The target is the ATP-dependent Clp protease adaptor ClpS from a Flavobacteriales bacterium.

Target sequence: MFVSDIKQNTKVKTKTKSTQDISARIILFNDEWHTFEEVIDQIILATGYRTAKAQAKTWEVHTKGKSTIYSGDLHKCLNISCILEKIGLSTEVQY

Starting nanobody, numbered sequentially along its chain: QVQLQESGGGLVQAGDSLRLSCAASGRTSSIVGMGWFRQAPGKEREFVAGIRLSSGEAHYADFVKGRFTISRDNVKNTVYLQMNSLKPEDTAVYYCAAVDADLEPTEDDPGFYWGQGTQVTVSS

All structures and binding effects here are computed by a model, not measured.

## Variant 1

What happens on mutating nanobody glycine 35 to serine, aspartate 100 to tyrosine and leucine 103 to phenylalanine?

Predicted affinity falls, so the starting design remains the running best. Gly35 in CDR1 grazes target Trp59, while Asp100 and Leu103 in CDR3 make backbone hydrogen bonds to target Lys64. The variant has no reliably modelled pose, so contacts cannot identify the cause.

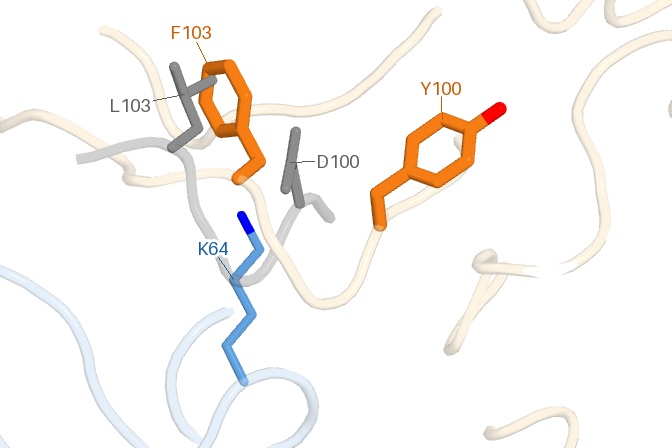
Leucine 103 to phenylalanine and aspartate 100 to tyrosine near target Lys64, with old side chains gray, new ones orange and target residues blue. The close-ups each come from a single predicted structure, whose polar contacts are dashed; the text follows the consensus of the predictions, so the two can differ.

## Variant 2

How do glycine 50 to leucine and isoleucine 51 to tyrosine fare in CDR2?

The pair underperforms in silico and is dropped. Both original residues lightly touch target Trp59. Larger side chains may crowd that ring, though the variant's placement is uncertain.

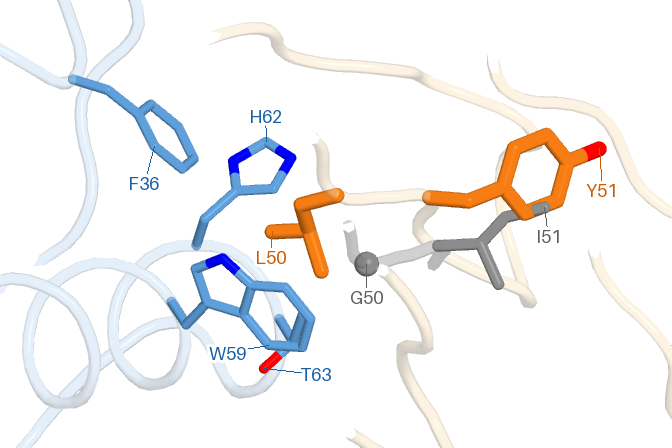
Glycine 50 to leucine and isoleucine 51 to tyrosine near target Phe36, Trp59, His62 and Thr63.

## Variant 3

What does glycine 35 to lysine do alone?

It brings a predicted loss. Glycine's slight contact with target Trp59 gives way to an uncertain pose, suggesting that a long, charged side chain fits poorly beside this aromatic ring.

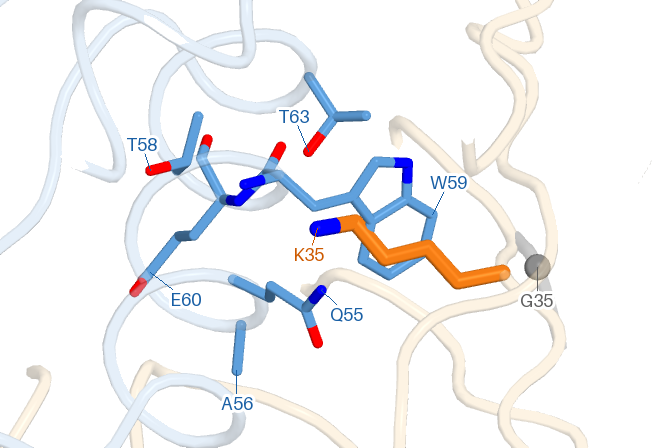
Glycine 35 to lysine, laid onto the earlier pose, near target Ala56, Trp59 and Glu60.

## Variant 4

What follows from proline 105 to serine and glutamate 107 to proline in CDR3?

Predicted affinity rises sharply, making this the running best. Pro105 rests against target Glu60 and Thr68, whereas Ser105 hydrogen-bonds to target Lys57 and Glu60. Pro107 keeps glutamate's backbone bond to target Lys53 and extends its packing from target Tyr70 alone to the strand from Thr68 to Ser71. A hydroxyl plausibly suits the charged helix, and a rigid ring the strand, but neither mutation is tested alone.

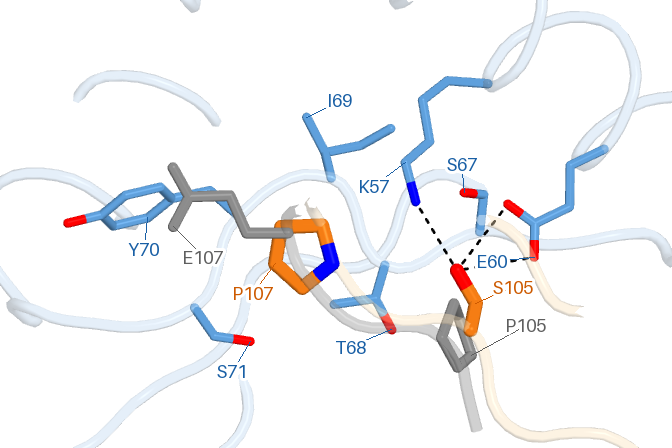
Glutamate 107 to proline and proline 105 to serine near target Lys57, Glu60 and Ser67 through Ser71.

## Variant 5

Do serine 105 to glycine and aspartate 108 to phenylalanine help or hurt?

Together they give a predicted loss. Gly105 lacks the hydroxyl that bonds to target Lys57 and Glu60, and Phe108 trades a salt bridge with target Lys53 for a glancing contact. Losing these polar pairings probably outweighs a new backbone bond from binder Gly111 to target Glu60.

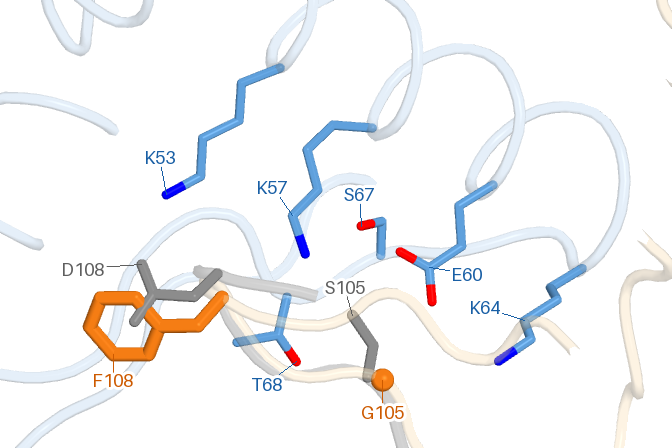
Serine 105 to glycine and aspartate 108 to phenylalanine near target Lys53, Lys57 and Glu60.

## Variant 6

What comes of proline 107 to alanine, glycine 111 to tyrosine and phenylalanine 112 to leucine?

The predicted loss is large. Ala107 keeps the backbone bond to target Lys53, but its strand packing shrinks to target Tyr70. Leu112 only brushes the helix where phenylalanine covers target Trp59 and Glu60. Tyr111 gains contact with that glutamate, apparently too little to compensate.

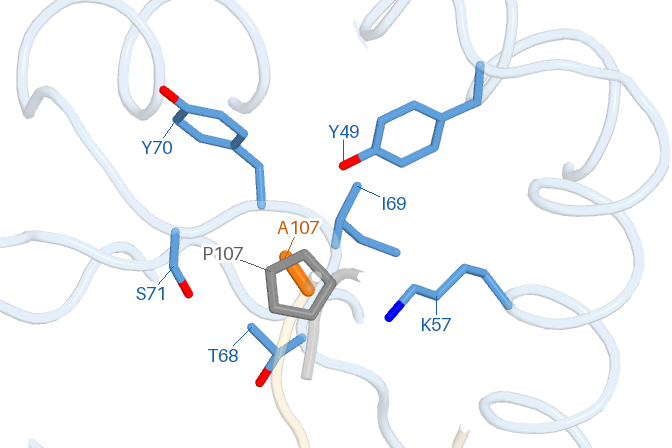
Proline 107 to alanine beside target Thr68, Ile69, Tyr70 and Ser71.

## Variant 7

How does proline 110 to histidine fare with phenylalanine 112 to leucine?

This variant underperforms the running best in silico. Both original residues lie against target Glu60. His110 makes no lasting contact and Leu112 retains only target Trp59, so thinner packing on the helix is a likely cause.

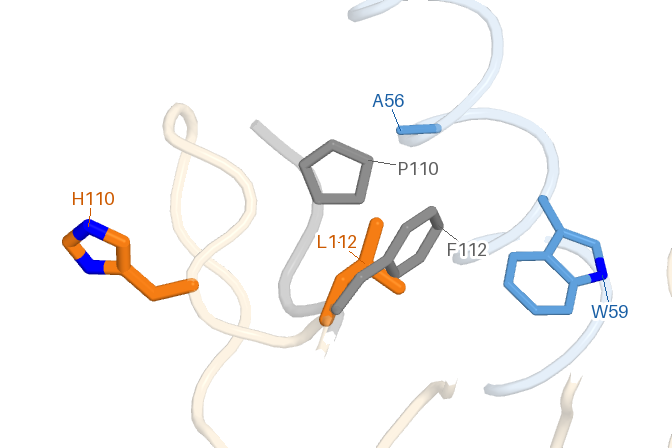
Proline 110 to histidine and phenylalanine 112 to leucine near target Ala56 and Trp59, with the old binder laid onto the new pose.

## Variant 8

What is the effect of glycine 35 to leucine with glycine 50 to serine?

Predicted affinity falls steeply. Both glycines skim target Trp59, and the variant cannot be placed with confidence. Every variant replacing either glycine has this problem, suggesting that the tryptophan needs the space they leave.

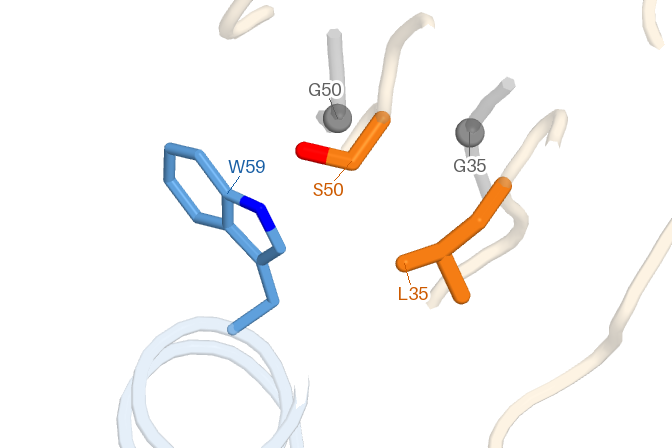
Glycine 50 to serine and glycine 35 to leucine around target Trp59.

## Variant 9

Where do arginine 52 to tyrosine and aspartate 108 to serine lead?

They lead to a large predicted loss. Arg52 in CDR2 hydrogen-bonds to the backbone and side chain of target His62, and Asp108 pairs with target Lys53. The mutations may remove two separate anchors, but no dependable pose shows what replaces them.

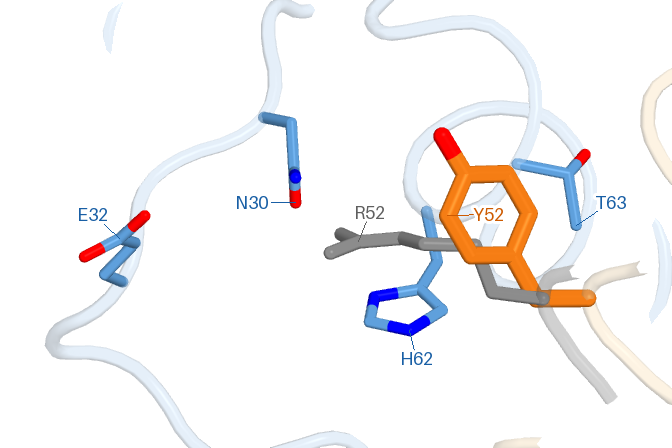
Arginine 52 to tyrosine near target Asn30, Glu32, His62 and Thr63.

## Variant 10

What do valine 32 to alanine, valine 99 to isoleucine and glutamate 104 to aspartate do?

Predicted affinity is about unchanged, and the running best stays. Ala32 loosens valine's contact with target Thr63, while Ile99 meets target Trp59, Thr63 and Lys64 as valine does. The shorter Asp104 loses a salt bridge to target Arg25, which therefore seems dispensable.

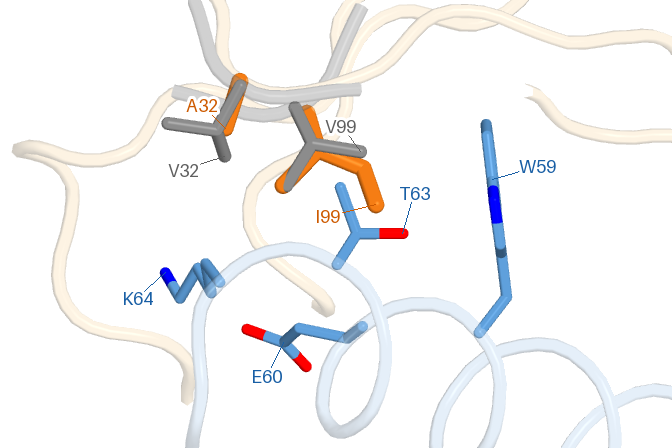
Valine 99 to isoleucine and valine 32 to alanine near target Trp59, Thr63 and Lys64.

## Variant 11

How does glycine 33 to serine fare in CDR1?

It underperforms in silico. Glycine hardly reaches target Trp59 and Thr63, whereas serine presses against both and hydrogen-bonds to the threonine. However, binder Arg52 loses its side-chain bond to target His62, and binder Val99 loses contact with target Thr63. The added bulk may displace its neighbours.

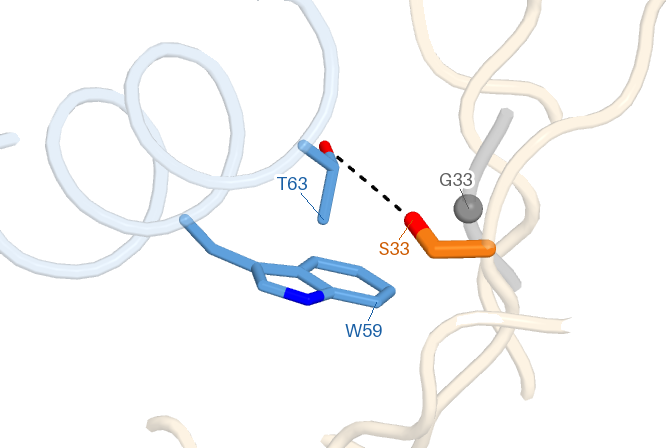
Glycine 33 to serine beside target Trp59 and Thr63.

## Variant 12

What results from valine 32 to proline and proline 107 to isoleucine?

The result is a predicted loss. Pro32 preserves contact with target Thr63. Ile107 keeps the backbone bond to target Lys53 but, like alanine, packs only against target Tyr70. Proline's shape seems to suit the strand, though the mutation at binder position 32 may also contribute.

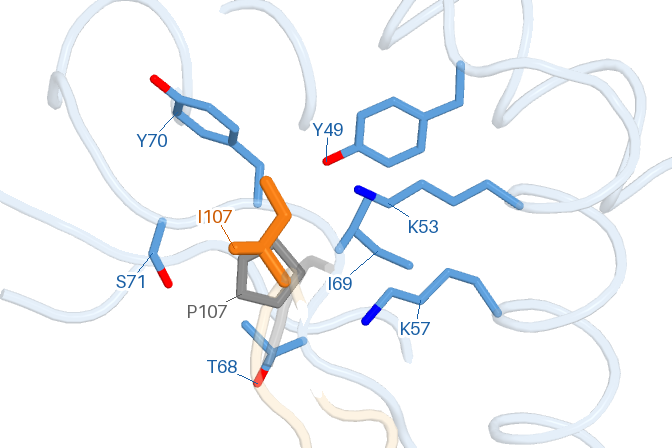
Proline 107 to isoleucine near target Lys53 and Thr68 through Ser71.

## Variant 13

What does serine 55 to aspartate do in CDR2?

It outperforms the running best in silico and is carried forward. Neither residue holds a steady contact with the target, and binder Arg52 loses its side-chain bond to target His62. The contacts do not explain the gain.

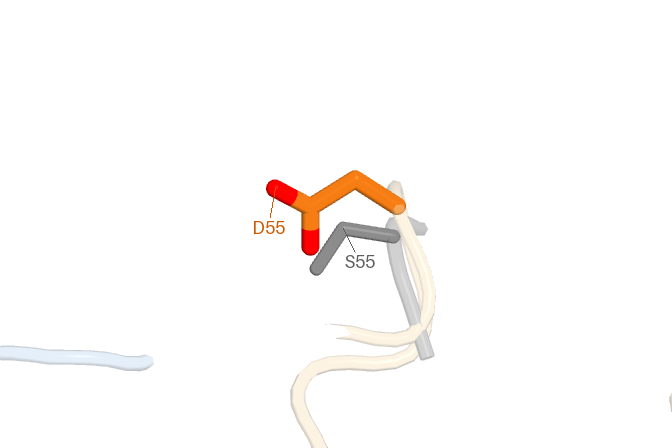
Serine 55 to aspartate, with no target residue close enough to be drawn.

## Variant 14

How do aspartate 100 to glutamate, alanine 101 to leucine and proline 110 to threonine fare?

Predicted affinity falls. Glu100 loses the backbone bond to target Lys64, although Leu101 packs against that lysine more fully than alanine does. Position 110 shifts from target Glu60 to Lys57, and binder Arg52 loses a salt bridge with target Glu32. The new packing may not repay the lost polar contacts.

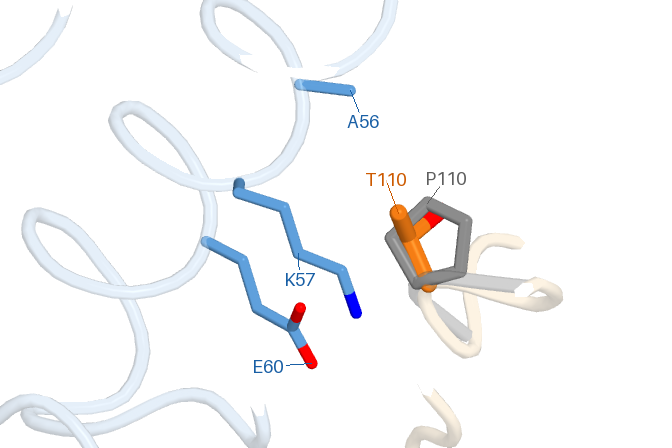
Proline 110 to threonine near target Ala56, Lys57 and Glu60.

## Variant 15

What happens with valine 99 to isoleucine, glutamate 104 to lysine and aspartate 108 to tryptophan?

The variant underperforms by a wide margin in silico. Ile99 keeps valine's contacts, but Lys104 puts a positive charge beside target Arg25, replacing a salt bridge, and Trp108 abandons target Lys53. The bridge from binder Arg52 to target Glu32 also disappears, so poorer charge pairing is the likely explanation.

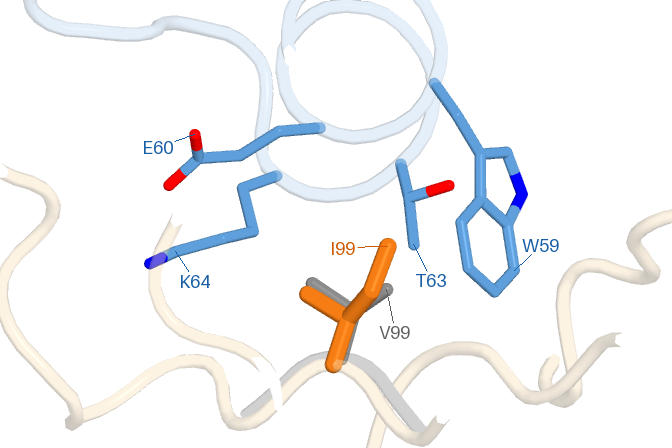
Valine 99 to isoleucine near target Trp59, Glu60, Thr63 and Lys64.

## Variant 16

What follows from glutamate 57 to isoleucine, valine 99 to alanine and alanine 101 to proline?

A predicted gain makes this the running best. Ile57 removes a negative charge near target Glu32, while touching target His62 less. Ala99 keeps target Thr63 and Lys64 but releases Trp59. Pro101, like alanine, only grazes target Lys64, to which binder Gly111 gains a backbone bond. Reduced repulsion or a resettled CDR3 could be responsible, but their effects cannot be separated.

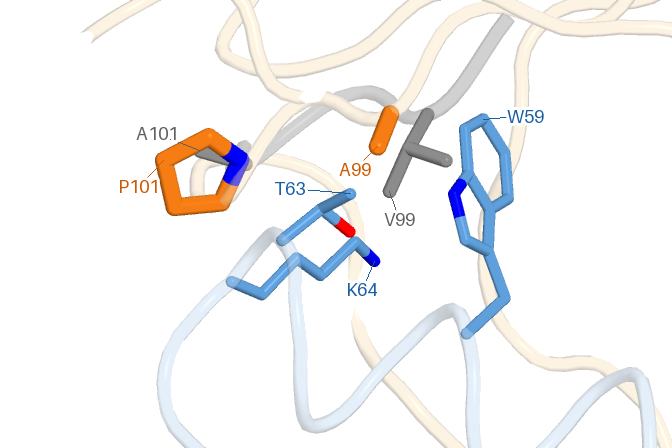
Valine 99 to alanine and alanine 101 to proline near target Trp59, Thr63 and Lys64.

## Variant 17

What is the effect of glycine 33 to tyrosine?

Predicted affinity falls sharply, and the mutation is discarded. Glycine lies at the edge of target Trp59 and Thr63, and tyrosine yields no trustworthy pose. Since serine also underperforms here, space is probably tight.

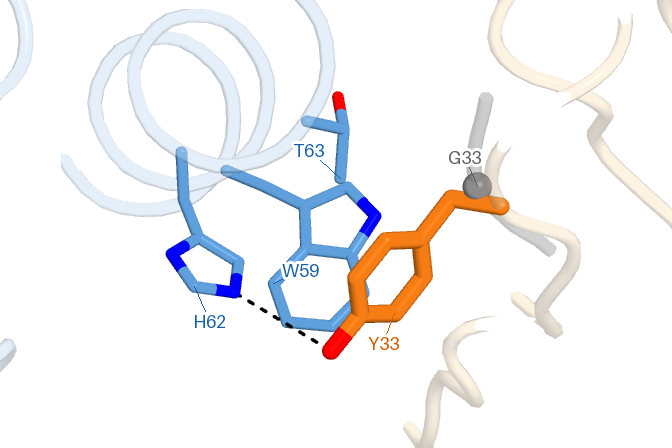
Glycine 33 to tyrosine near target Trp59, His62 and Thr63.

## What the predictions favor

The overall best design comes from variant 16 and far outperforms the start in silico, with a confidently modelled interface. It carries Asp55, Ile57, Ala99, Pro101, Ser105 and Pro107.

Final sequence: QVQLQESGGGLVQAGDSLRLSCAASGRTSSIVGMGWFRQAPGKEREFVAGIRLSDGIAHYADFVKGRFTISRDNVKNTVYLQMNSLKPEDTAVYYCAAADPDLESTPDDPGFYWGQGTQVTVSS

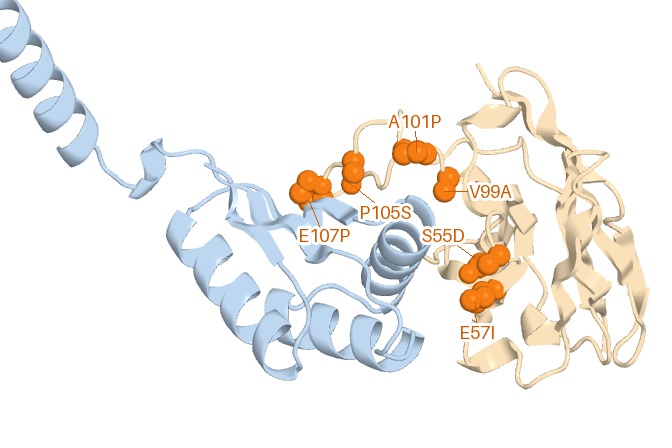
The final complex, with the target pale blue, the binder pale orange and side chains that differ from the start as orange spheres.

The predictions favor a binder that surrounds target Trp59 with aromatic side chains: Phe112 in CDR3, plus framework Phe37 and Phe47, which are never varied. CDR3 does best with a small hydrogen-bonding residue at 105 for target Glu60, proline at 107 for the strand around target Tyr70, an acid at 108 for target Lys53, and proline at 110 against the helix. Backbone bonds from binder positions 100, 110 and 111 hold target Lys64. In CDR2, the favored combination is arginine at 52 for target Glu32 and His62, an uncharged residue at 57 and, for unclear reasons, aspartate at 55. Many of these preferences rest on combined mutations.

The predictions disfavor replacing binder glycines 33, 35 and 50, thinning the packing at 107, 110 and 112, and placing like charges beside target Arg25 or Glu32.